Mutating a nanobody against ribosomal protein bS6

The binder covers a surface of beta strands and neighboring loops on small ribosomal subunit protein bS6 from Chloroflexota. Valine, isoleucine and leucine side chains form a nonpolar patch there, with aromatic and charged residues alongside.

Target sequence: MVAQRVRDYEMVIILSPEATEDELTGILDRVDGWITERGGEIKERDIWGLKRFAYPIKKFMEGNYSLTTFKIDVGMAQDLDRYLKSSEDILRALVVKL

Starting nanobody: QVQLQESGGGSVQPGGSLTLSCAASGYSISKYDMGWFRQAPGKENEGVAAIYSRSGSTTYADSVKGRFTISRDNAKDTVYLRMNSLKPEDTAIYYCASAFMSNLRDYIPLYWGQGTQVTVSS

The predicted pose of the binder on its target:
């Protein structure tokens, strides 16, 4: 039996400034669902709202920031990072082990 | 509302020392990774040092290891960069930032200071 390596993480997601509130929620819910479907646990979502960037991201000077804290297996966290970076509706994401 | 303000920059001869400070206002730094970044004329922004909020561990660019020390005082909401054995190559504008950081090259900045000039010349 292989022991689970569940750890605490946070992820920062930056979404289009042009997205509606419903679109923002839908994208964040999709990502949370990706985590829970793989045995993860969402602990807290903190919506920071629209913030200006220090430099342009995909030609935008601002974006919608959110912070989510969660638990997931270490291997799945690596898969999450790839999933986020391949998602066309996400401007920038970062997964950080806590 | 949130501000980071760097201070302690100046001119110094090679081999000299300076200590930079970064004071936060309207903001508690205790929950965030903090970093020092620099931009020399004609060069891109370079991560210099970071201190991680959860672990308290520090990381440094190879070019400054052994010479620079980052520290934080959460009671004063202040981050420091003690710079020893300064070289002309250290000449740059130094910026303090709060961020979410994986490393000095992979981070999302939240707030930046306005910068403080460090000049190392004879």
């Amino acid at each position: 039996m292989v022991a689970q390596r569940v750890r605490d993480y946070e992820m920062v997601i930056i979404l289009s400034p042009e997205a509606t509130e419903d679109e923002l929620t839908g994208i964040l819910d999709r990502v949370d669902g990706w985590i829970t479907e793989r045995g993860g646990e969402i602990k807290e979502r903190d919506i920071w709202g629209l913030k200006r960037f220090a430099y342009p991201i995909k030609k935008f000077m601002e974006g919608n920031y959110s912070l989510t804290t969660f638990k997931i297996d270490v291997g799945m966290a690596q898969d999450l990072d790839r999933y986020l970076k391949s998602s066309e509706d996400i401007l920038r994401a970062l997964v950080v082990k806590l | 509302q949130v501000q980071l303000q760097e201070s302690g920059g100046g001119s110094v001869q090679p081999g000299g020392s300076l200590t930079l400070s970064c004071a936060a206002s309207g903001y508690s730094i205790s929950k965030y990774d903090m970093g020092w970044f620099r931009q020399a004329p004609g060069k891109e922004n370079e991560g210099v040092a970071a201190i991680y909020s959860r672990s308290g561990s520090t990381t440094y660019a190879d070019s400054v290891k052994g010479r620079f020390t980052i520290s934080r005082d959460n009671a004063k909401d202040t981050v420091y960069l003690r710079m020893n054995s300064l070289k002309p190559e250290d000449t740059a504008i130094y910026y303090c930032a709060s961020a979410f950081m994986s490393n000095l090259r992979d981070y999302i900045p939240l707030y930046w200071g306005q910068g403080t000039q460090v000049t190392v010349s004879s």

Numbering runs sequentially along each chain and follows no antibody scheme. All structures and binding changes here come from computation, not from laboratory measurement.

The nanobody reaches the target's Val12, Ile14, Leu67 and Leu94 through its third binding loop, CDR3. Each trial mutates the template, meaning the best design so far, and is compared with it.

Trial 1. R54W and F100I replace the binder's Arg54 in CDR2, which rests on target Leu98, and Phe100 in CDR3, which lies against target Glu10, Val12, Trp48 and Leu67. The predicted outcome for engagement of the target is a loss. No reliable pose emerges, so either the added bulk at 54 or the missing ring at 100 could be responsible.

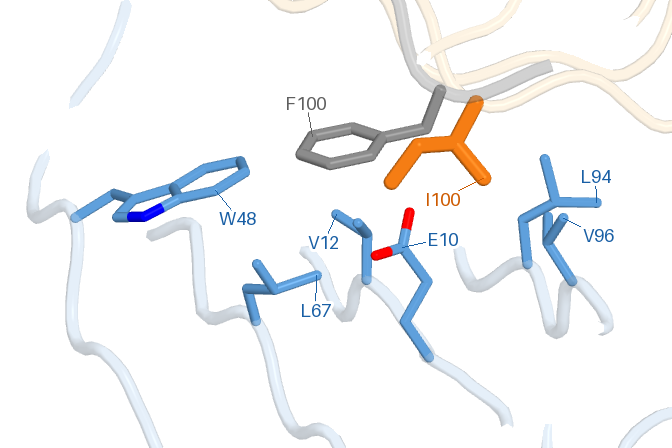
F100I is shown with target Glu10, Val12, Trp48 and Leu67, with the old side chain gray, the new one orange and target residues blue. These views use one predicted model apiece and draw its polar contacts as dashes; the description keeps to bonds found in a majority of the models.

Trial 2. I108F and L110W enlarge two CDR3 residues: Ile108, nestled among target Val12, Ile14, Tyr65, Arg92 and Leu94, and Leu110, against target Trp48 and Tyr65. These mutations are predicted to disfavor binding. The variant cannot be placed with confidence, perhaps because the aromatic rings need more room than this surface offers.

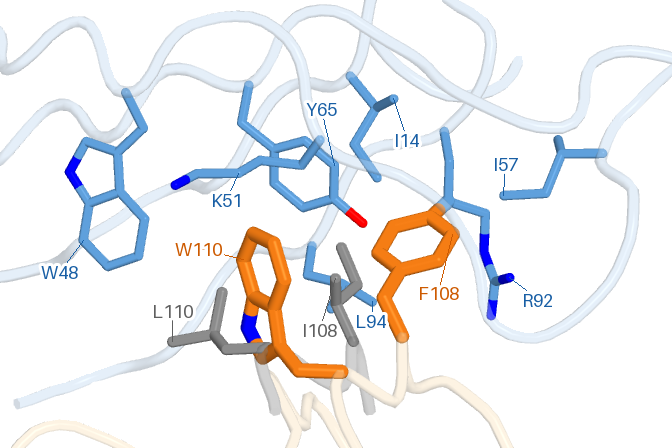
I108F and L110W are shown with target Ile14, Trp48, Tyr65 and Leu94.

Trial 3. L110P and Y111D alter the binder's Leu110, beside target Trp48 and Tyr65, and Tyr111, which grazes target Lys51. Introducing them is expected to lower binding. The pose is uncertain, but proline may distort the end of CDR3, and any attraction between aspartate and Lys51 seems not to compensate.

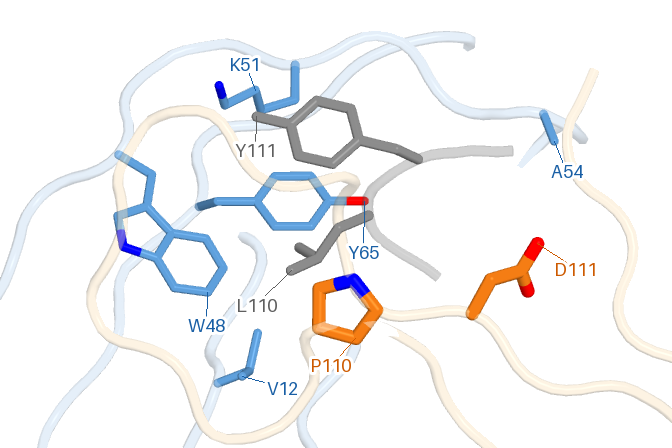
L110P and Y111D appear with target Trp48, Lys51 and Tyr65.

Trial 4. Y107P and P109A move a proline within CDR3. The backbone of Tyr107 hydrogen-bonds to target Arg92, while Pro109 brushes target Tyr65. The variant's predicted affinity sinks below the template's. Its contacts are unresolved, though a proline at 107 could restrict the backbone that meets Arg92.

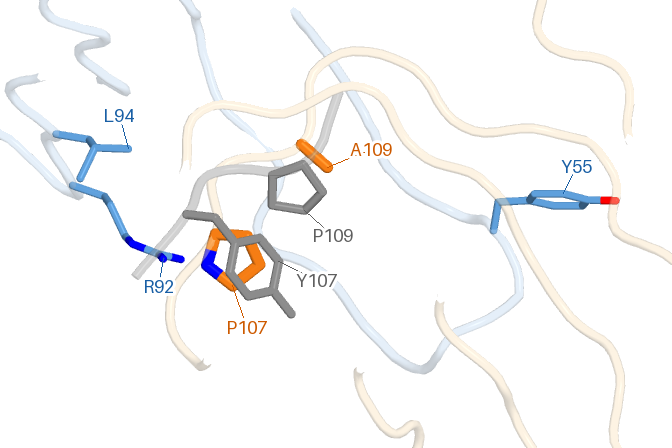
Y107P and P109A appear with target Tyr55, Arg92 and Leu94.

Trial 5. S53Y and A99V enlarge Ser53 in CDR2 and Ala99 in CDR3, neither of which holds a steady target contact. The change greatly increases the binder's predicted affinity, and this variant becomes the template. The new residues make no steady contact either, but binder Phe100 leaves target Trp48 and gains Met11, Leu94 and Val96. The benefit may be indirect, through better seating of that ring on the strands, and cannot be assigned to either mutation alone.

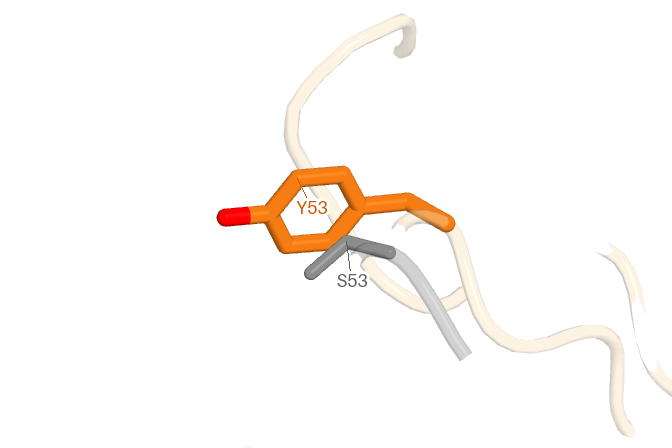
S53Y is shown with no target residue close enough to draw.

Trial 6. I108T and P109K put polar side chains into CDR3, where Ile108 sits on the target's nonpolar patch and Pro109 skims target Tyr55 and Tyr65. The pair is predicted to be highly detrimental to binding. No dependable pose results. Threonine would plausibly cover less of the patch while bringing a hydroxyl into oily surroundings.

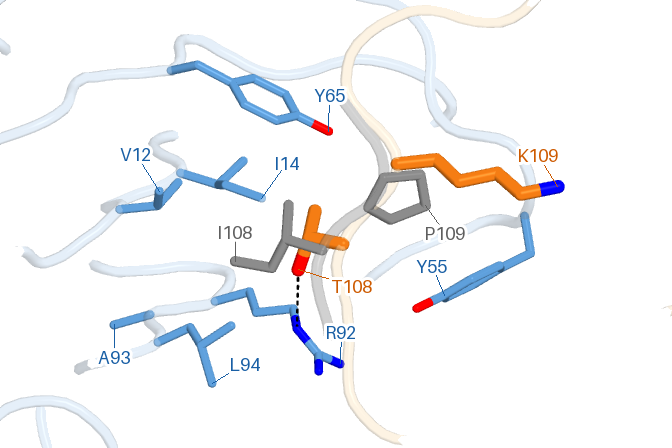
I108T and P109K are shown with target Val12, Ile14, Tyr55 and Tyr65.

Trial 7. S102I and D106V replace CDR3's Ser102, in slight contact with target Leu94 and Val96, and Asp106, which forms a salt bridge with target Arg92. The computed outcome for engagement is a large loss, and the pose is uncertain. Valine cannot keep the salt bridge, but the cause could also be loop shape, since both new side chains branch close to the backbone.

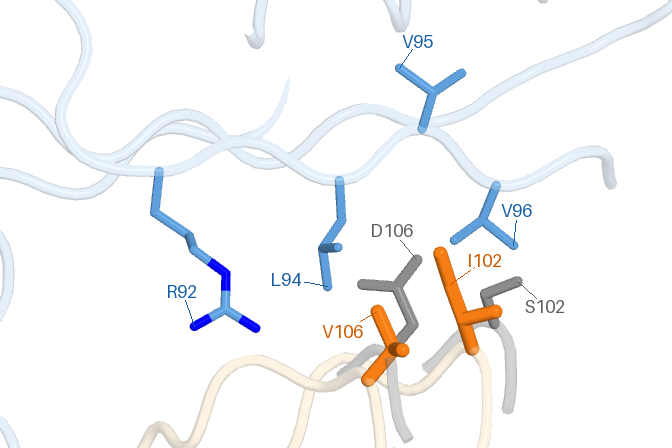
S102I and D106V appear with target Arg92, Leu94 and Val96.

Trial 8. M101F and I108L change CDR3's Met101, which grazes target Leu94 and Val96, and Ile108, on the patch around target Val12 and Ile14. In the prediction they strongly disfavor binding, leaving no trustworthy pose. Leucine is as large as isoleucine but branches differently, so it may fit poorly, or the new ring at 101 may crowd the loop.

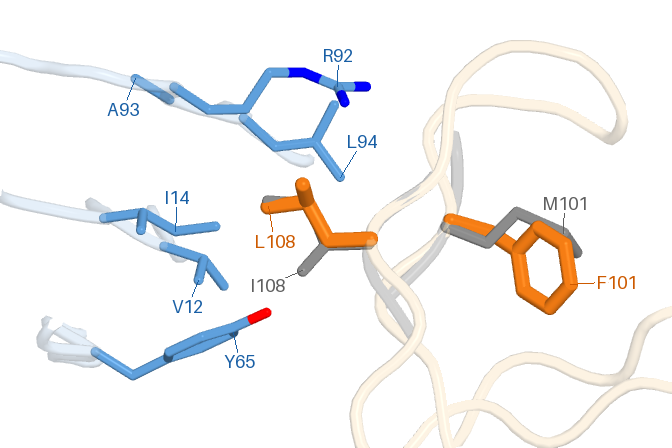
I108L and M101F appear with target Val12, Ile14, Arg92 and Leu94.

Trial 9. F100L and I108H replace binder Phe100, now against target Glu10, Met11, Val12, Leu67, Leu94 and Val96, and binder Ile108, which shares Val12 and Leu94. Introducing both is expected to lower binding sharply. The pose shifts: Leu100 meets target Val12 and Tyr65, while His108 touches Ile14 and Phe53 and hydrogen-bonds to Tyr65. Binder Asp106 gains a salt bridge with target Lys85 but nears the like-charged Asp81. The new polar contacts apparently cannot repay the lost nonpolar packing.

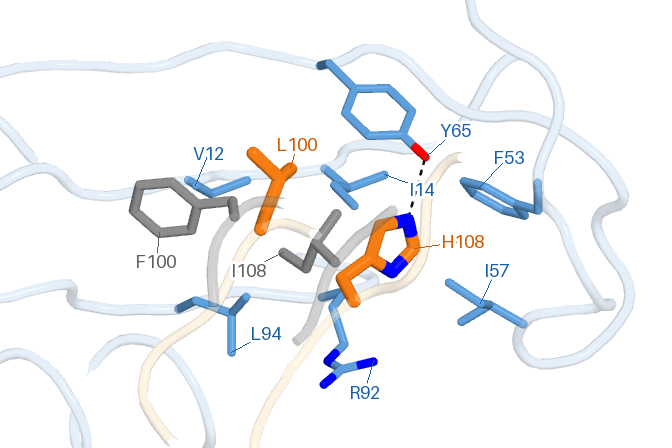
I108H and F100L are shown with target Val12, Ile14, Phe53 and Tyr65.

Trial 10. F100W and I108Y enlarge the same binder residues, which together cover target Val12 and Leu94. The variant's modelled affinity falls far below the template's. It has no reliable pose, and a reasonable guess is that one or both larger side chains cannot settle against the strands.

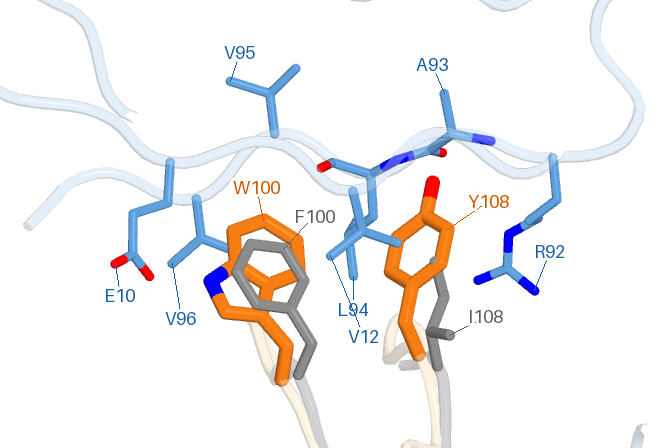
I108Y and F100W are laid onto the earlier design's pose, with target Glu10, Val12, Arg92 and Leu94.

Trial 11. I108P and L110F replace binder Ile108, on the nonpolar patch, and Leu110, which leans on target Trp48. The change greatly decreases predicted affinity. The new contacts cannot be read with confidence, but proline probably gives up side-chain reach and constrains CDR3, and phenylalanine may add crowding.

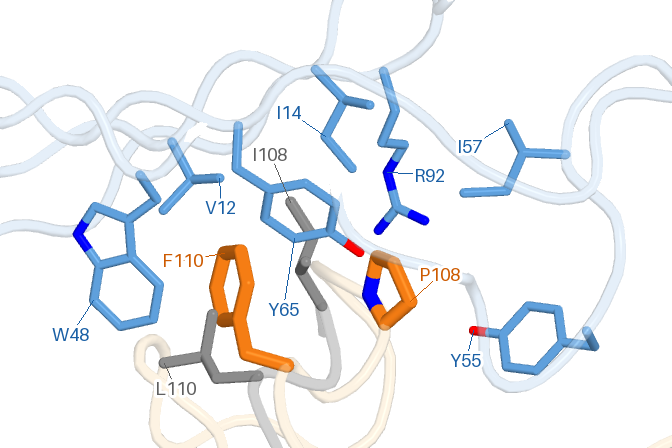
I108P and L110F are laid onto the earlier design's pose, with target Val12, Ile14, Trp48 and Tyr65.

Trial 12. I108H and P109R again alter binder Ile108 on the patch, along with Pro109, lightly against target Tyr55 and Tyr65. The pair is predicted to be detrimental to binding. His108 keeps target Ile14 and hydrogen-bonds to Tyr65 but loses Val12, Arg92 and Leu94, while Arg109 rests on target Ala54. Binder Phe100 trades Glu10, Met11 and Leu94 for Trp48. Thinner coverage of the patch likely outweighs the gains, which include a salt bridge from binder Asp106 to target Lys85.

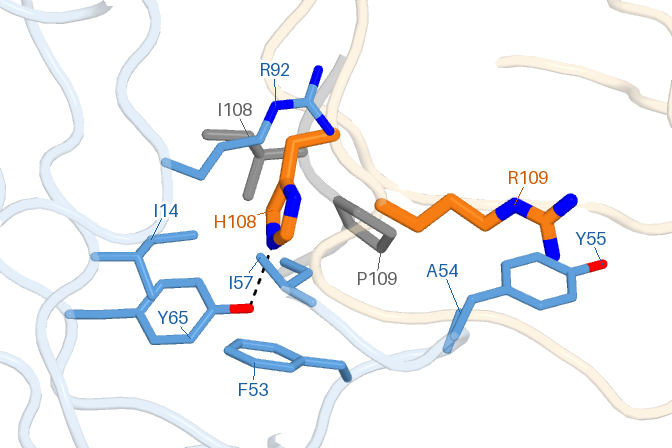
I108H and P109R appear with target Ile14, Ala54, Tyr55 and Tyr65.

Trial 13. F100I and P109V replace the binder's Phe100, spread across the target strands, and Pro109, at the edge of target Tyr55 and Tyr65. The predicted outcome for engagement is a loss. Ile100 retains only target Val12, and Val109 just reaches Tyr65. Binder Tyr111 and Trp112 also let go of target Trp48 and Phe53, respectively. Isoleucine seems unable to span the surface that a flat ring covers.

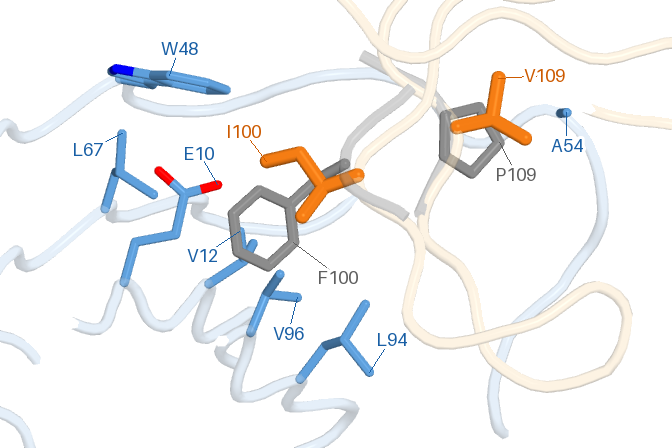
F100I and P109V are shown with target Val12, Ala54, Leu67 and Val96.

Trial 14. P109L and Y111H change CDR3's Pro109, which skims target Tyr55 and Tyr65, and Tyr111, which in this template lies against target Trp48. Together they are predicted to favor binding, and both enter the template. Leu109 lightly touches target Ala54, Tyr55 and Tyr65, while His111 has no steady partner. Leucine may suit the nearby target loop, but the contacts do not clearly explain the gain.

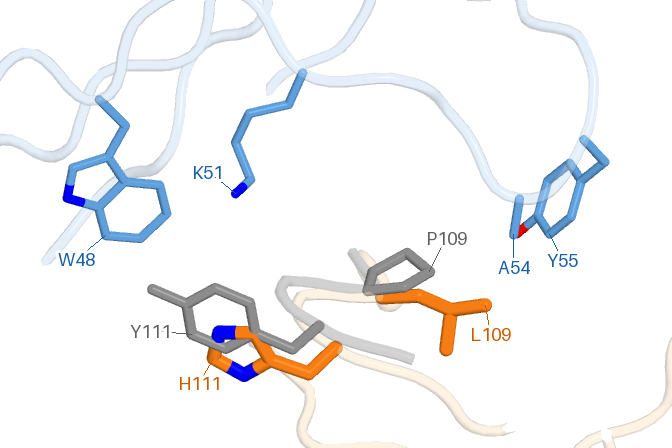
P109L and Y111H are shown with target Trp48, Lys51, Ala54 and Tyr55.

Trial 15. D106M and L110I replace binder Asp106, paired with target Arg92, and Leu110, on target Trp48. Introducing them is expected to leave binding about the same, so the template stays. Met106 lies against target Leu94, and Ile110 contacts Trp48 and Tyr65. The salt bridge appears dispensable here, perhaps because new nonpolar packing offsets its loss.

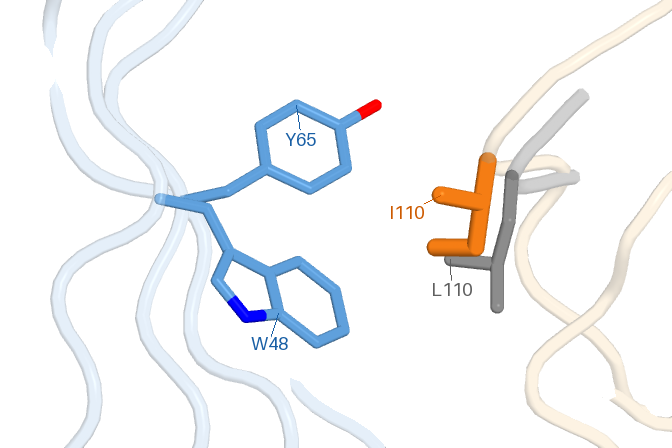
L110I appears with target Trp48 and Tyr65.

Trial 16. F100Y adds a hydroxyl to binder Phe100, near target Glu10, and I108L moves a branch of binder Ile108, on target Val12, Ile14, Arg92 and Leu94. The variant's predicted affinity drops far below the template's. Yet Leu108 keeps the same partners, and Tyr100 loses only Met11 while gaining a hydrogen bond to Glu10. These contacts hardly explain so large a loss, which may reflect fine shape or the cost of burying a hydroxyl.

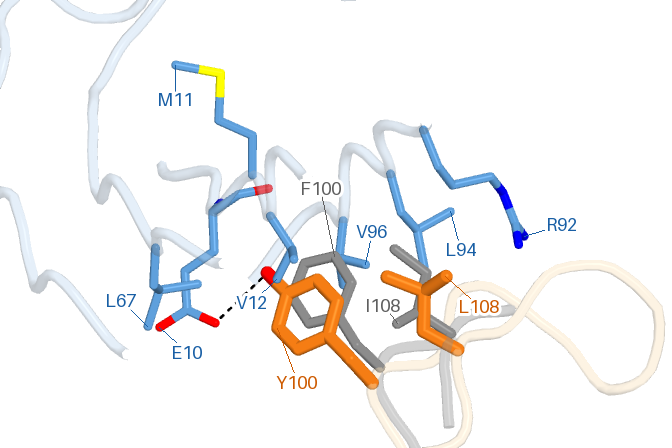
F100Y and I108L appear with target Glu10, Met11, Val12 and Leu94.

Trial 17. D106R reverses the charge of binder Asp106, opposite target Arg92, and L109I reshapes binder Leu109, which brushes target Ala54, Tyr55 and Tyr65. The change sharply decreases computed affinity. The pose shifts and Arg106 finds no steady contact, although Ile109 meets target Ala54 and forms a backbone hydrogen bond with Tyr65. Repulsion between the two arginines is a plausible cause.

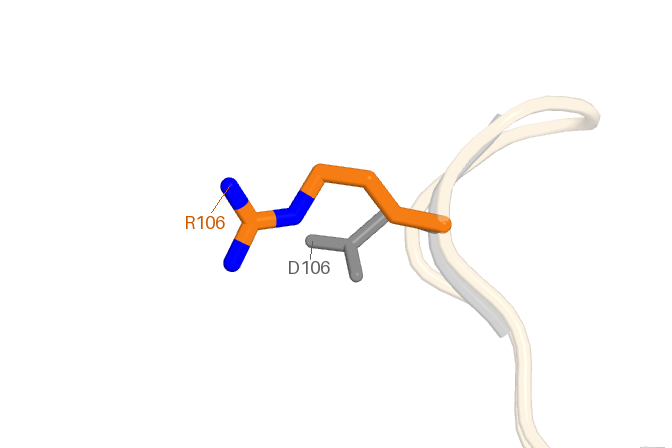
D106R is shown with the old binder laid onto the new pose and no target residue close enough to draw.

Trial 18. R54Y and M101L replace the binder's Arg54, against target Leu98, and Met101, grazing target Leu94 and Val96. The pair is predicted to be highly detrimental to binding. Tyr54 and Leu101 keep those same contacts, so packing offers no clear explanation. One possibility is that arginine's positive charge helps near acidic target residues such as Glu10.

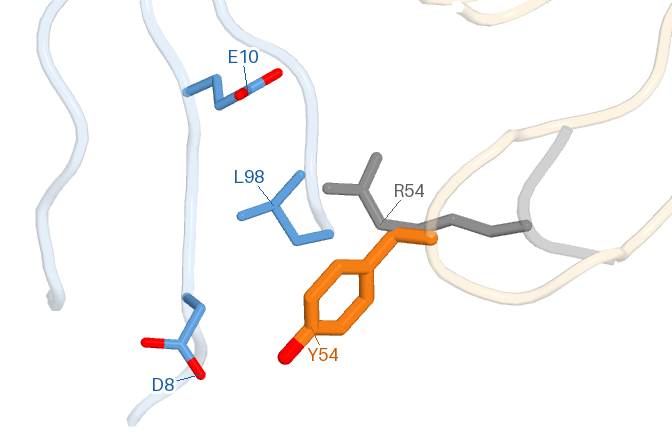
R54Y is shown with target Asp8, Glu10 and Leu98.

Trial 19. D33S removes a negative charge from CDR1, and H111Y restores the original tyrosine in CDR3. Neither Asp33 nor His111 steadily touches the target. The predicted outcome for engagement is an improvement, and both mutations are kept. Ser33 has no steady contact and Tyr111 only grazes target Lys51, but binder Tyr53 now hydrogen-bonds to target Glu10. Removing the aspartate may ease the approach to that glutamate, though neither mutation is tested alone.

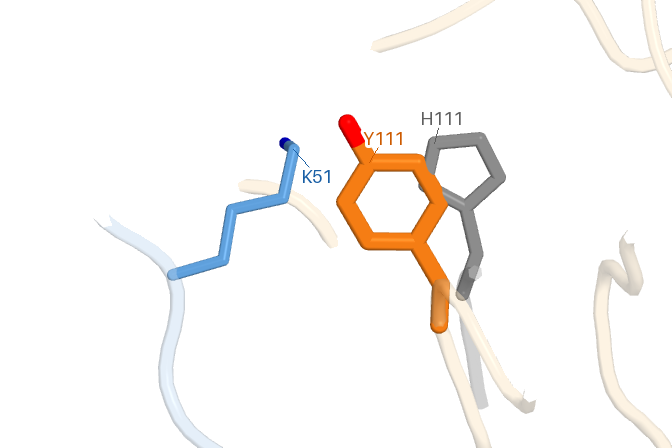
H111Y is shown with target Lys51.

This last template is the best design overall. It carries D33S, S53Y, A99V and P109L, has a confidently modelled interface, and is predicted to bind far better than the starting nanobody.

Final sequence: QVQLQESGGGSVQPGGSLTLSCAASGYSISKYSMGWFRQAPGKENEGVAAIYYRSGSTTYADSVKGRFTISRDNAKDTVYLRMNSLKPEDTAIYYCASVFMSNLRDYILLYWGQGTQVTVSS

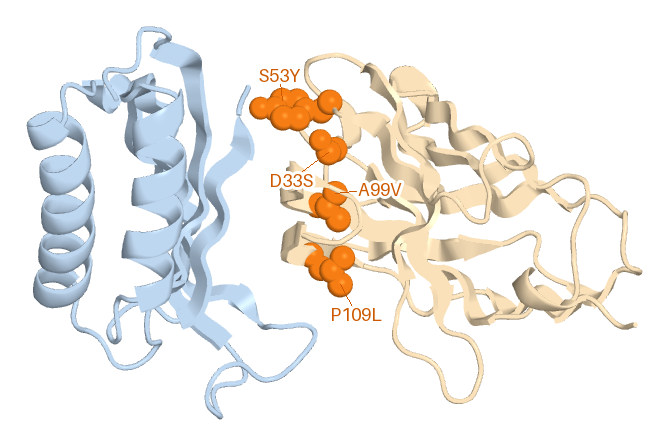
The whole final complex shows the target in pale blue and the binder in pale orange, with side chains that differ from the start as orange spheres.

Against this target, the predictions favor a CDR3 that covers the nonpolar strands with closely fitted side chains. Binder position 100 calls for phenylalanine's plain ring over target Val12, Leu67, Leu94 and Val96, and position 108 for isoleucine against Val12, Ile14, Arg92 and Leu94. Every trial that replaces either fares worse, although each involves a second mutation.

Around that core, the favored binder has leucine or isoleucine at 110 against target Trp48 and Tyr65, framework Trp112 on target Phe53 and Ala54, and a backbone at 107 able to hydrogen-bond to target Arg92. Position 106 can offer aspartate to Arg92 or, alongside Ile110, methionine to Leu94. In CDR2, Tyr53 and Arg54 meet target Glu10 with a hydrogen bond and a salt bridge. Binder Ser33, Val99 and Leu109 are worth keeping too, since they accompany predicted gains despite little direct contact. The predictions argue against positive charge facing target Arg92, new prolines in the contacting stretch of CDR3, and larger, smaller or more polar side chains at 100 and 108, even when they add a hydrogen bond.